Engineer: The surface our minibinder covers is a helix and a neighbouring strand of a bacterial DUF695 domain-containing protein.

The target is: MPLWKLQPVKQLLKDDQWAVAEIQHTSGPGLIRFRQPVLAPRDCRSHPHRLSITWAYAEEGSGQQLPDNEVGQEMGRFEDHLTAAVEADAHAVLTGVLTFDGARQWVFYTRDVSEFADRLSRIPDYHGEPYPIELETDYDATWSYLRDQILGGVDTGA

The starting binder is: MPKLVSLKVKGDEIEIVLEYDPGEPPNEVVANFKKLGWDQVSREPFEEDGKNYAKIVLRRRPR

In silico complex, binder last:
Amino acid sequence: MPLWKLQPVKQLLKDDQWAVAEIQHTSGPGLIRFRQPVLAPRDCRSHPHRLSITWAYAEEGSGQQLPDNEVGQEMGRFEDHLTAAVEADAHAVLTGVLTFDGARQWVFYTRDVSEFADRLSRIPDYHGEPYPIELETDYDATWSYLRDQILGGVDTGA
Amino acid sequence: MPKLVSLKVKGDEIEIVLEYDPGEPPNEVVANFKKLGWDQVSREPFEEDGKNYAKIVLRRRPR
Repeated sequence: MPLWKLQPVKQLLKDDQWAVAEIQHTSGPGLIRFRQPVLAPRDCRSHPHRLSITWAYAEEGSGQQLPDNEVGQEMGRFEDHLTAAVEADAHAVLTGVLTFDGARQWVFYTRDVSEFADRLSRIPDYHGEPYPIELETDYDATWSYLRDQILGGVDTGA
Repeated sequence: MPKLVSLKVKGDEIEIVLEYDPGEPPNEVVANFKKLGWDQVSREPFEEDGKNYAKIVLRRRPR
């Protein structure tokens, strides 16, 4: 792959700019932390594979909107280890994090799912146990899931 | 194209679950893992809610 085809994602990673938004659902508020700018579809092609990781920390409808402090700290360690493993060489990029209704979802876009999974398998574990995560992958070369499903209710000034 | 829906790490093994469409078996995904140094130990197909899955155990080759 020519390196110039990675430039928009590499710039996104280098700038490392984030925004926070609150969304409203019938199940309560959600929080979205997301990278800016939101890339145009043509700039997303280098990383066409969405990989969403979900960590459920409470039952749906339980009324617990945020993880407790201890779980939140472990989620932060997970995020730090994983982004260090996949972002330094722009293999993947974390584009947004949604905390809503007892679960946290990290939305990555990656160049290759198997390589991502290999790197994920090598990060430090959770006290000798696997992280309590579920994965979902999909081909999404324009990052439409991020724009439509994660950010669809967020006013980006467009 | 197959979707990775689960990953569990067990020492030198990983257990993955892939959702796939009939006619698109997960052979390419397994081949990609083989290039990365993982050999398939087992593959167990199953169906849930009308969808096809494969639970695949992969073992890391010694360095």

Analyst: Structures and effects alike are computed here, not measured experimentally. The binder's first strand pairs with the target's backbone at Leu135 and Thr137, while binder Phe33 and Leu36 rest against the target helix. Each step starts from the template, the best design so far.

Engineer: What does Asn32→Asp do in the binder's helix?

Analyst: It is predicted to boost binding greatly. Asn32 grazes target Asp112 and Ser114, whereas Asp32 puts a negative charge near Asp112. That should repel, so the contacts don't explain the gain. Asp32 joins the template.

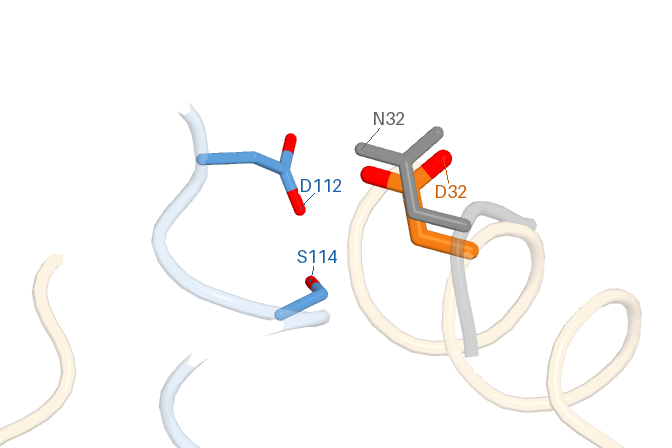
Asn32→Asp, with the old side chain gray, the new one orange, and target Asp112 and Ser114 blue. Each close-up shows one of several predicted models, with close polar atoms joined by dashes; only those that persist from model to model count as bonds in the text.

Engineer: And Leu7→Met, on the first strand?

Analyst: It underperforms in silico, so leucine stays. Both side chains touch target Ala117 and Leu120, but methionine trades Leu135 for Ser121. Losing that hydrophobic partner may be the cost.

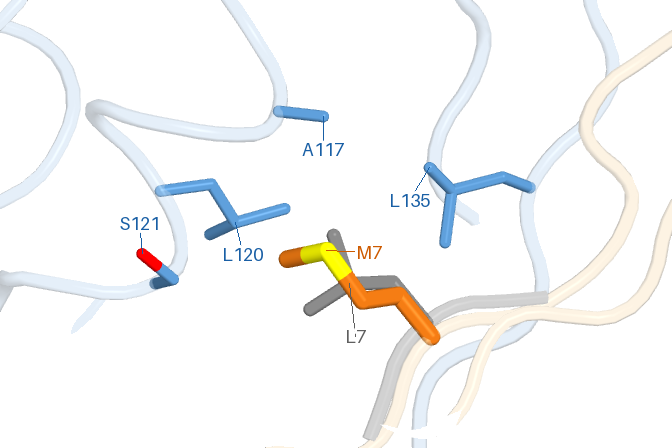
Leu7→Met beside target Ala117, Leu120, Ser121 and Leu135.

Engineer: What about Ser6→Arg, next door?

Analyst: The calculation strongly disfavors it. Serine only brushes target Glu134 and Leu135, while arginine forms a salt bridge with Glu134. That attractive pairing leaves the loss unexplained.

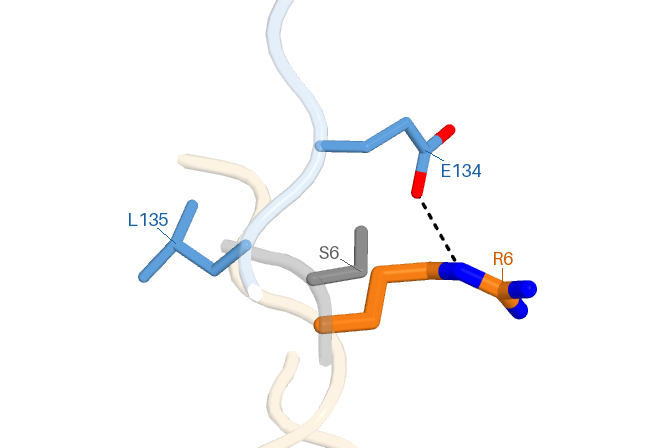
Ser6→Arg beside target Glu134 and Leu135.

Engineer: Suppose Ser6→Arg comes with Ile14→Val in the second strand and Phe33→Leu in the helix.

Analyst: That is predicted to destabilize the complex severely, and no reliable placement emerges. In the template, Ile14 skims target Ser121 and Phe33 covers target Ser114 and Ala117. Smaller side chains could leave gaps, but the arginine alone is already costly.

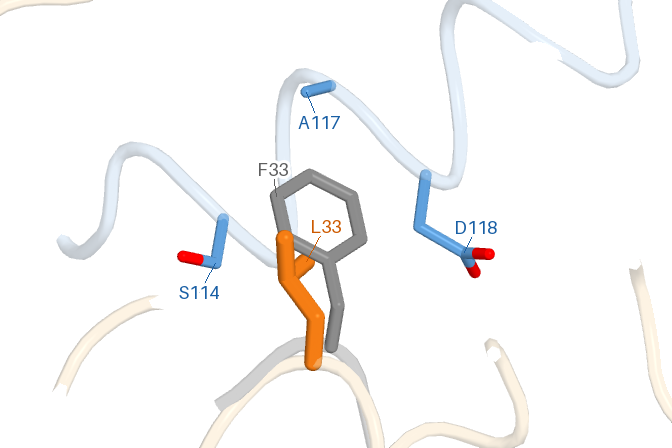
Phe33→Leu, overlaid on the template's pose, with target Ser114, Ala117 and Asp118.

Engineer: How do Lys3→Gln, Leu7→Tyr and Leu36→Tyr fare?

Analyst: They underperform badly in silico, and the pose is uncertain. On the first strand, glutamine cannot keep Lys3's salt bridge to target Asp138. The tyrosines may be too bulky where the leucines fit against the target helix, though no swap is isolated.

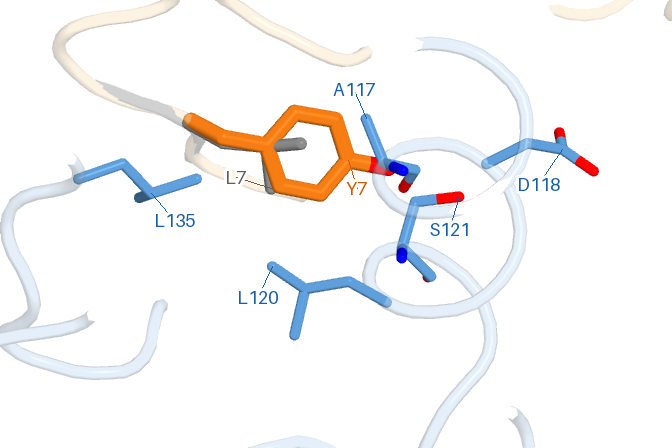
Leu7→Tyr, overlaid on the template's pose, with target Ala117, Leu120 and Leu135.

Engineer: Take Leu4→Val alone, on the first strand.

Analyst: It is predicted to diminish binding sharply. Leucine reaches target Val113 and Leu135; the shorter valine leans on Thr137 instead. Backbone hydrogen bonding increases, but binder Leu7 cedes target Leu120 to binder Val9. The hydrophobic packing lost at position 4 may dominate here.

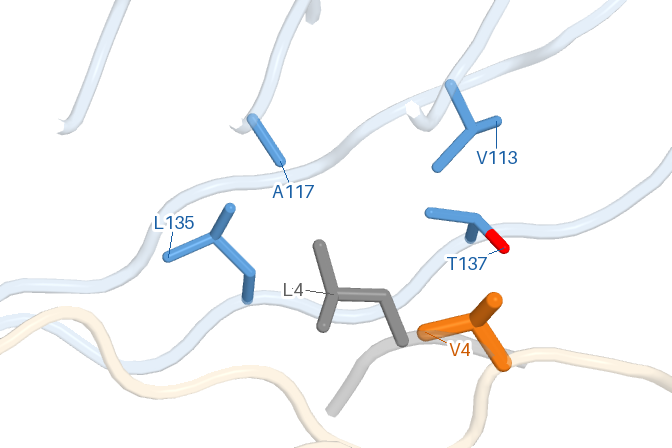
Leu4→Val beside target Val113, Leu135 and Thr137.

Engineer: How about Leu7→Val, Asp32→Asn and, in the fourth strand, Asn52→Ser?

Analyst: The set is heavily disfavored by the calculation, with no dependable pose. Valine may fall short of leucine's target partners, Ala117, Leu120 and Leu135, and the favored Asp32 is gone. Binder Asn52 has no lasting contact to lose.

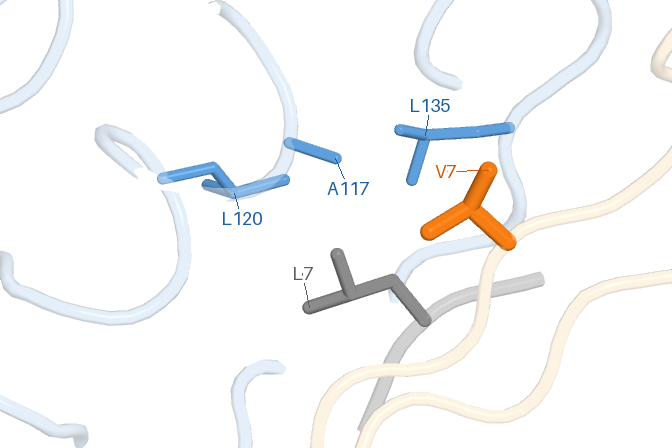
Leu7→Val beside target Ala117, Leu120 and Leu135.

Engineer: What if Lys3→Arg, Leu4→Val and Ser6→Arg come together?

Analyst: This step outperforms the template in silico, and all three swaps carry forward. The pose shifts: Arg3 keeps the salt bridge to target Asp138, Val4 reaches target Val113, and Arg6 merely skims the target strand. Binder Val5 and Leu7 gain backbone hydrogen bonds to target Thr137 and Leu135, and Leu7 trades target Ala117 and Leu120 for Val113. The new seating may be why two individually costly swaps now fit.

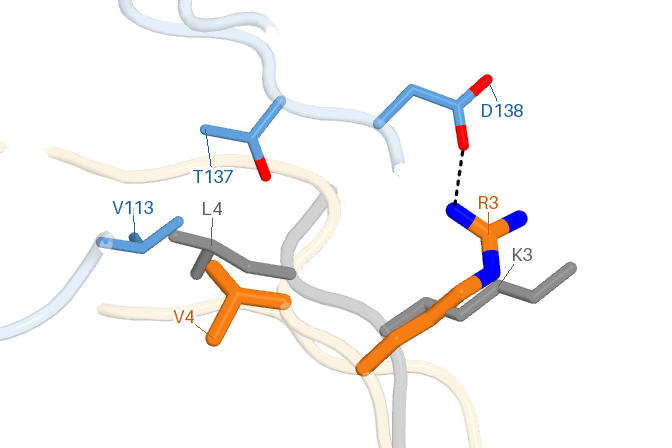
Leu4→Val and Lys3→Arg, the old binder overlaid on the new pose, with target Val113, Thr137 and Asp138.

Engineer: From there, what does Arg6→Ile do?

Analyst: It is predicted to diminish binding greatly. Arginine brushes target Leu135, Glu136 and Thr137, isoleucine only Leu135. Binder Leu7 also loses target Val113, suggesting an indirect effect on packing.

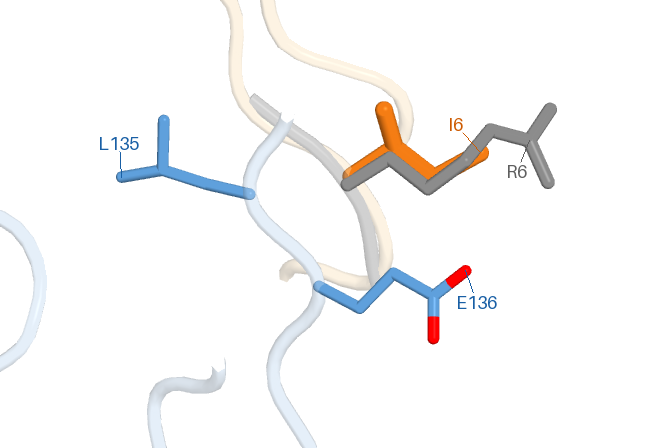
Arg6→Ile beside target Leu135 and Glu136.

Engineer: And Val9→Gln, further along that strand?

Analyst: The calculation strongly disfavors it and cannot place the binder with confidence. Valine sits against target Leu120 and Ser121, a spot that probably suits a compact hydrophobic group better than a long polar one.

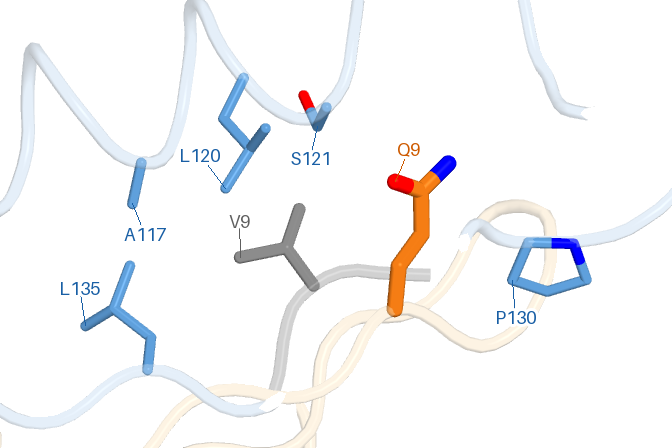
Val9→Gln beside target Leu120, Ser121 and Pro130.

Engineer: What comes of Arg6→Trp, Phe33→Ser and Leu36→Arg?

Analyst: Together they are predicted to destabilize the complex severely, leaving its geometry unresolved. Serine removes the ring covering target Ser114 and Ala117, and arginine replaces the leucine lying on target Ser114, Glu115 and Asp118. Lost helix packing is plausible, but the tryptophan could also contribute.

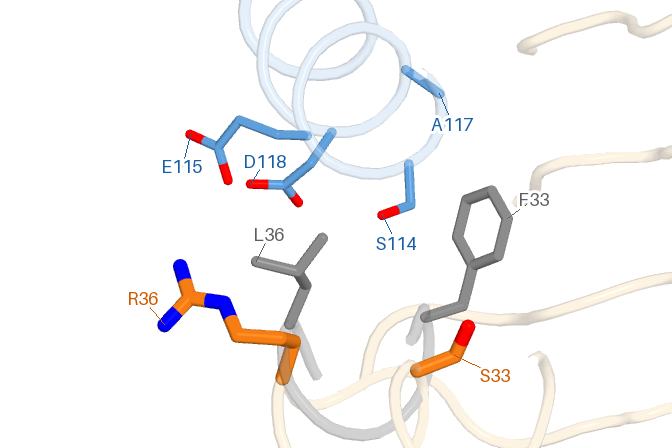
Leu36→Arg and Phe33→Ser, overlaid on the template's pose, with target Ser114, Glu115, Ala117 and Asp118.

Engineer: Consider Leu7→Met with Pro25→Asn in a loop and Asn27→Asp in the helix.

Analyst: This step is predicted to stabilize the complex and becomes the template. Met7 keeps leucine's contacts with target Val113 and Leu135, including the backbone bond, and adds target Leu51 and Ala117. Its flexible reach may suit the shifted pose better than the earlier one. Binder positions 25 and 27 make no lasting target contact, but may share the credit.

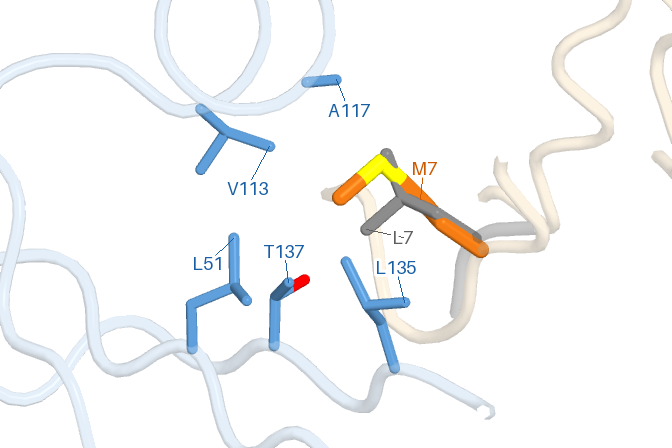
Leu7→Met beside target Leu51, Val113, Ala117 and Leu135.

Engineer: What about Val5→Tyr, Met7→Asp and Ile14→Phe?

Analyst: They underperform by a wide margin in silico, with no trustworthy pose. Aspartate would likely bury a charge among methionine's hydrophobic partners. The new rings might also disturb Val5's backbone bond to target Thr137 and Ile14's fit against target Ala117.

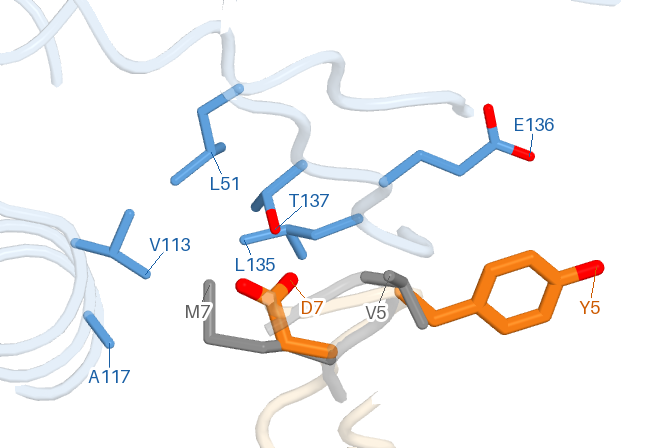
Met7→Asp and Val5→Tyr, overlaid on the template's pose, with target Leu51, Val113, Leu135 and Thr137.

Engineer: And Val5→Ala, with Arg60→Ile in the fourth strand and Arg63→Leu at the tail?

Analyst: These are predicted to diminish binding sharply. Arg60 forms a salt bridge with target Asp118 and a hydrogen bond with Ser121, despite the target's nearby Arg122; isoleucine only grazes Arg122. Ala5 keeps the backbone bond and position 63 stays unengaged, but Met7 loses target Leu51 and Val113. Both the polar and the packing losses could matter.

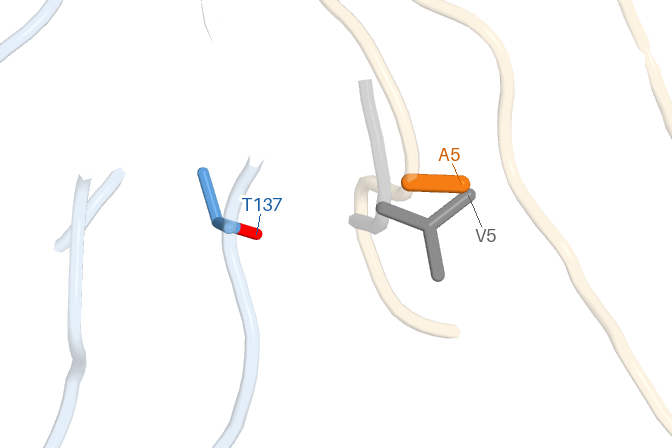
Val5→Ala beside target Thr137.

Engineer: How do Met7→Ile, Asp32→Leu and Phe33→Ser do?

Analyst: The calculation heavily disfavors them, and placement is uncertain. Asp32 only skims target Ser114, but Met7 and Phe33 both press on the target helix, so shortening them may hollow out the interface.

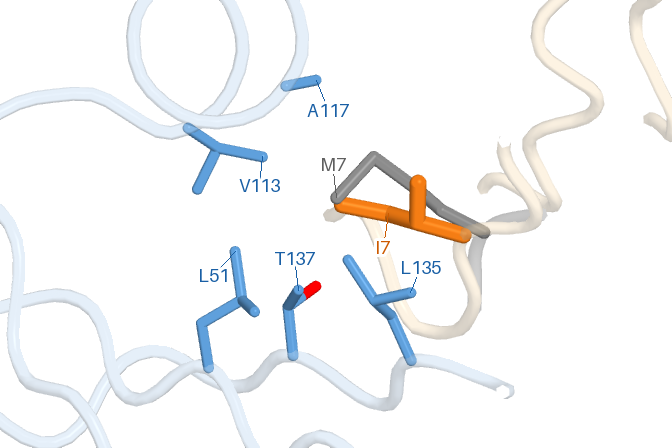
Met7→Ile, overlaid on the template's pose, with target Leu51, Val113, Ala117 and Leu135.

Engineer: Suppose the swaps are Met7→Val, Phe33→Leu and, in the third strand, Trp38→Tyr.

Analyst: That step underperforms badly in silico, without a reliable pose. Trp38 hydrogen-bonds to target Asp118 and lies against Ser121. All three replacements are smaller and may no longer reach their partners.

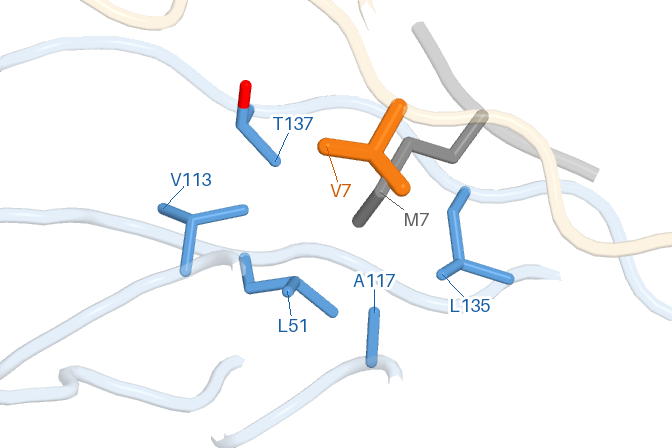
Met7→Val beside target Leu51, Val113, Ala117 and Leu135.

Engineer: What does Leu36→Glu do alone?

Analyst: It is predicted to destabilize the complex greatly. Glutamate still touches target Ser114 and Glu115, but the target's acidic Asp112, Glu115 and Asp118 probably repel it. Binder Phe33 also loses target Ala117.

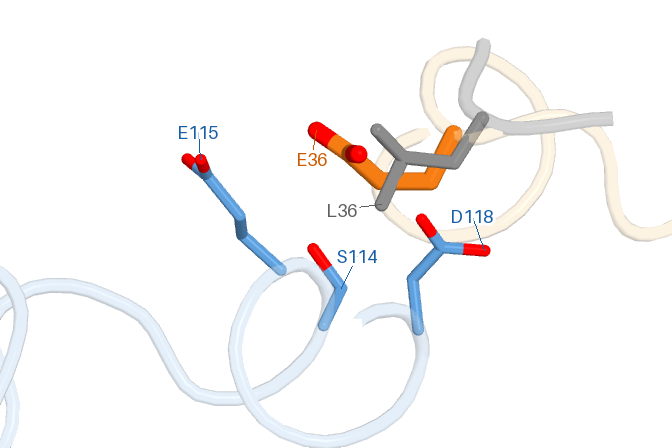
Leu36→Glu beside target Ser114, Glu115 and Asp118.

Engineer: And Gln40→Glu, in the third strand?

Analyst: Predicted binding is essentially unchanged, and the template stays. Neither side chain keeps contact with the target, which may be why this charge is tolerated.

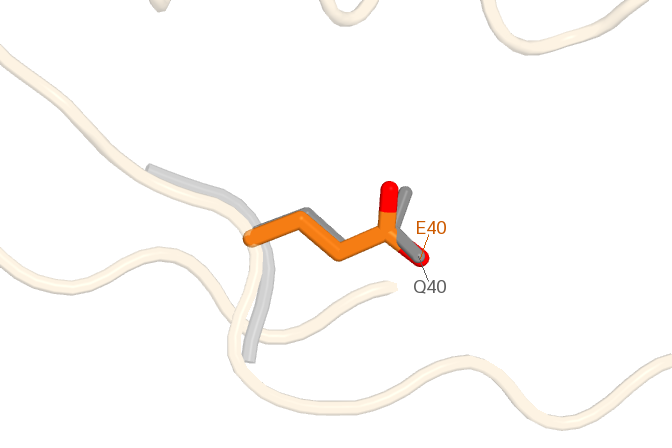
Gln40→Glu, with no target residue near enough to draw.

Engineer: Which design comes out best overall?

Analyst: The one carrying Arg3, Val4, Arg6, Met7, Asn25, Asp27 and Asp32. It far outperforms the start in silico, with a confidently predicted interface.

Its sequence is: MPRVVRMKVKGDEIEIVLEYDPGENPDEVVADFKKLGWDQVSREPFEEDGKNYAKIVLRRRPR

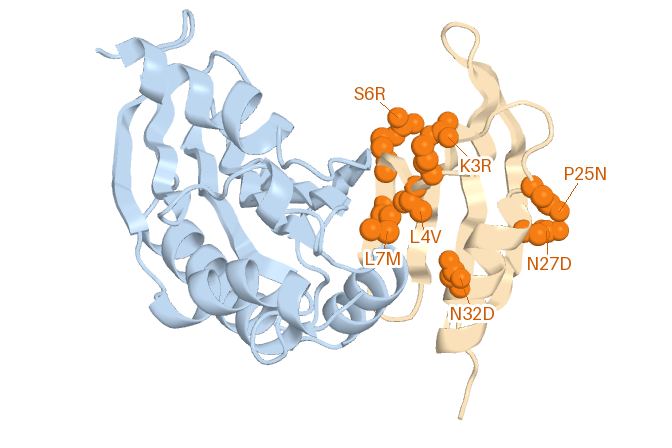
The final complex, with the target pale blue, the binder pale orange and changed side chains as orange spheres.

Engineer: So what does this target want from a binder?

Analyst: The predictions favor a strand whose positions 4, 5 and 7 hydrogen-bond through the backbone to target Thr137 and Leu135. Its hydrophobic side chains do the packing: Val4 on target Val113, Val9 on target Leu120 and, in this pose, a flexible Met7 reaching target Leu51. They also favor hydrophobic Ile14, Phe33 and Leu36 over the target helix, with Trp38 and Arg60 as polar partners for target Asp118.

They disfavor an acid at binder position 36, glutamine at 9, isoleucine at 6, and combinations that shrink Phe33 or put an acidic, aromatic or beta-branched residue at 7. Preferences at 4, 6 and 7 depend on the accompanying swaps, so those positions are best judged together.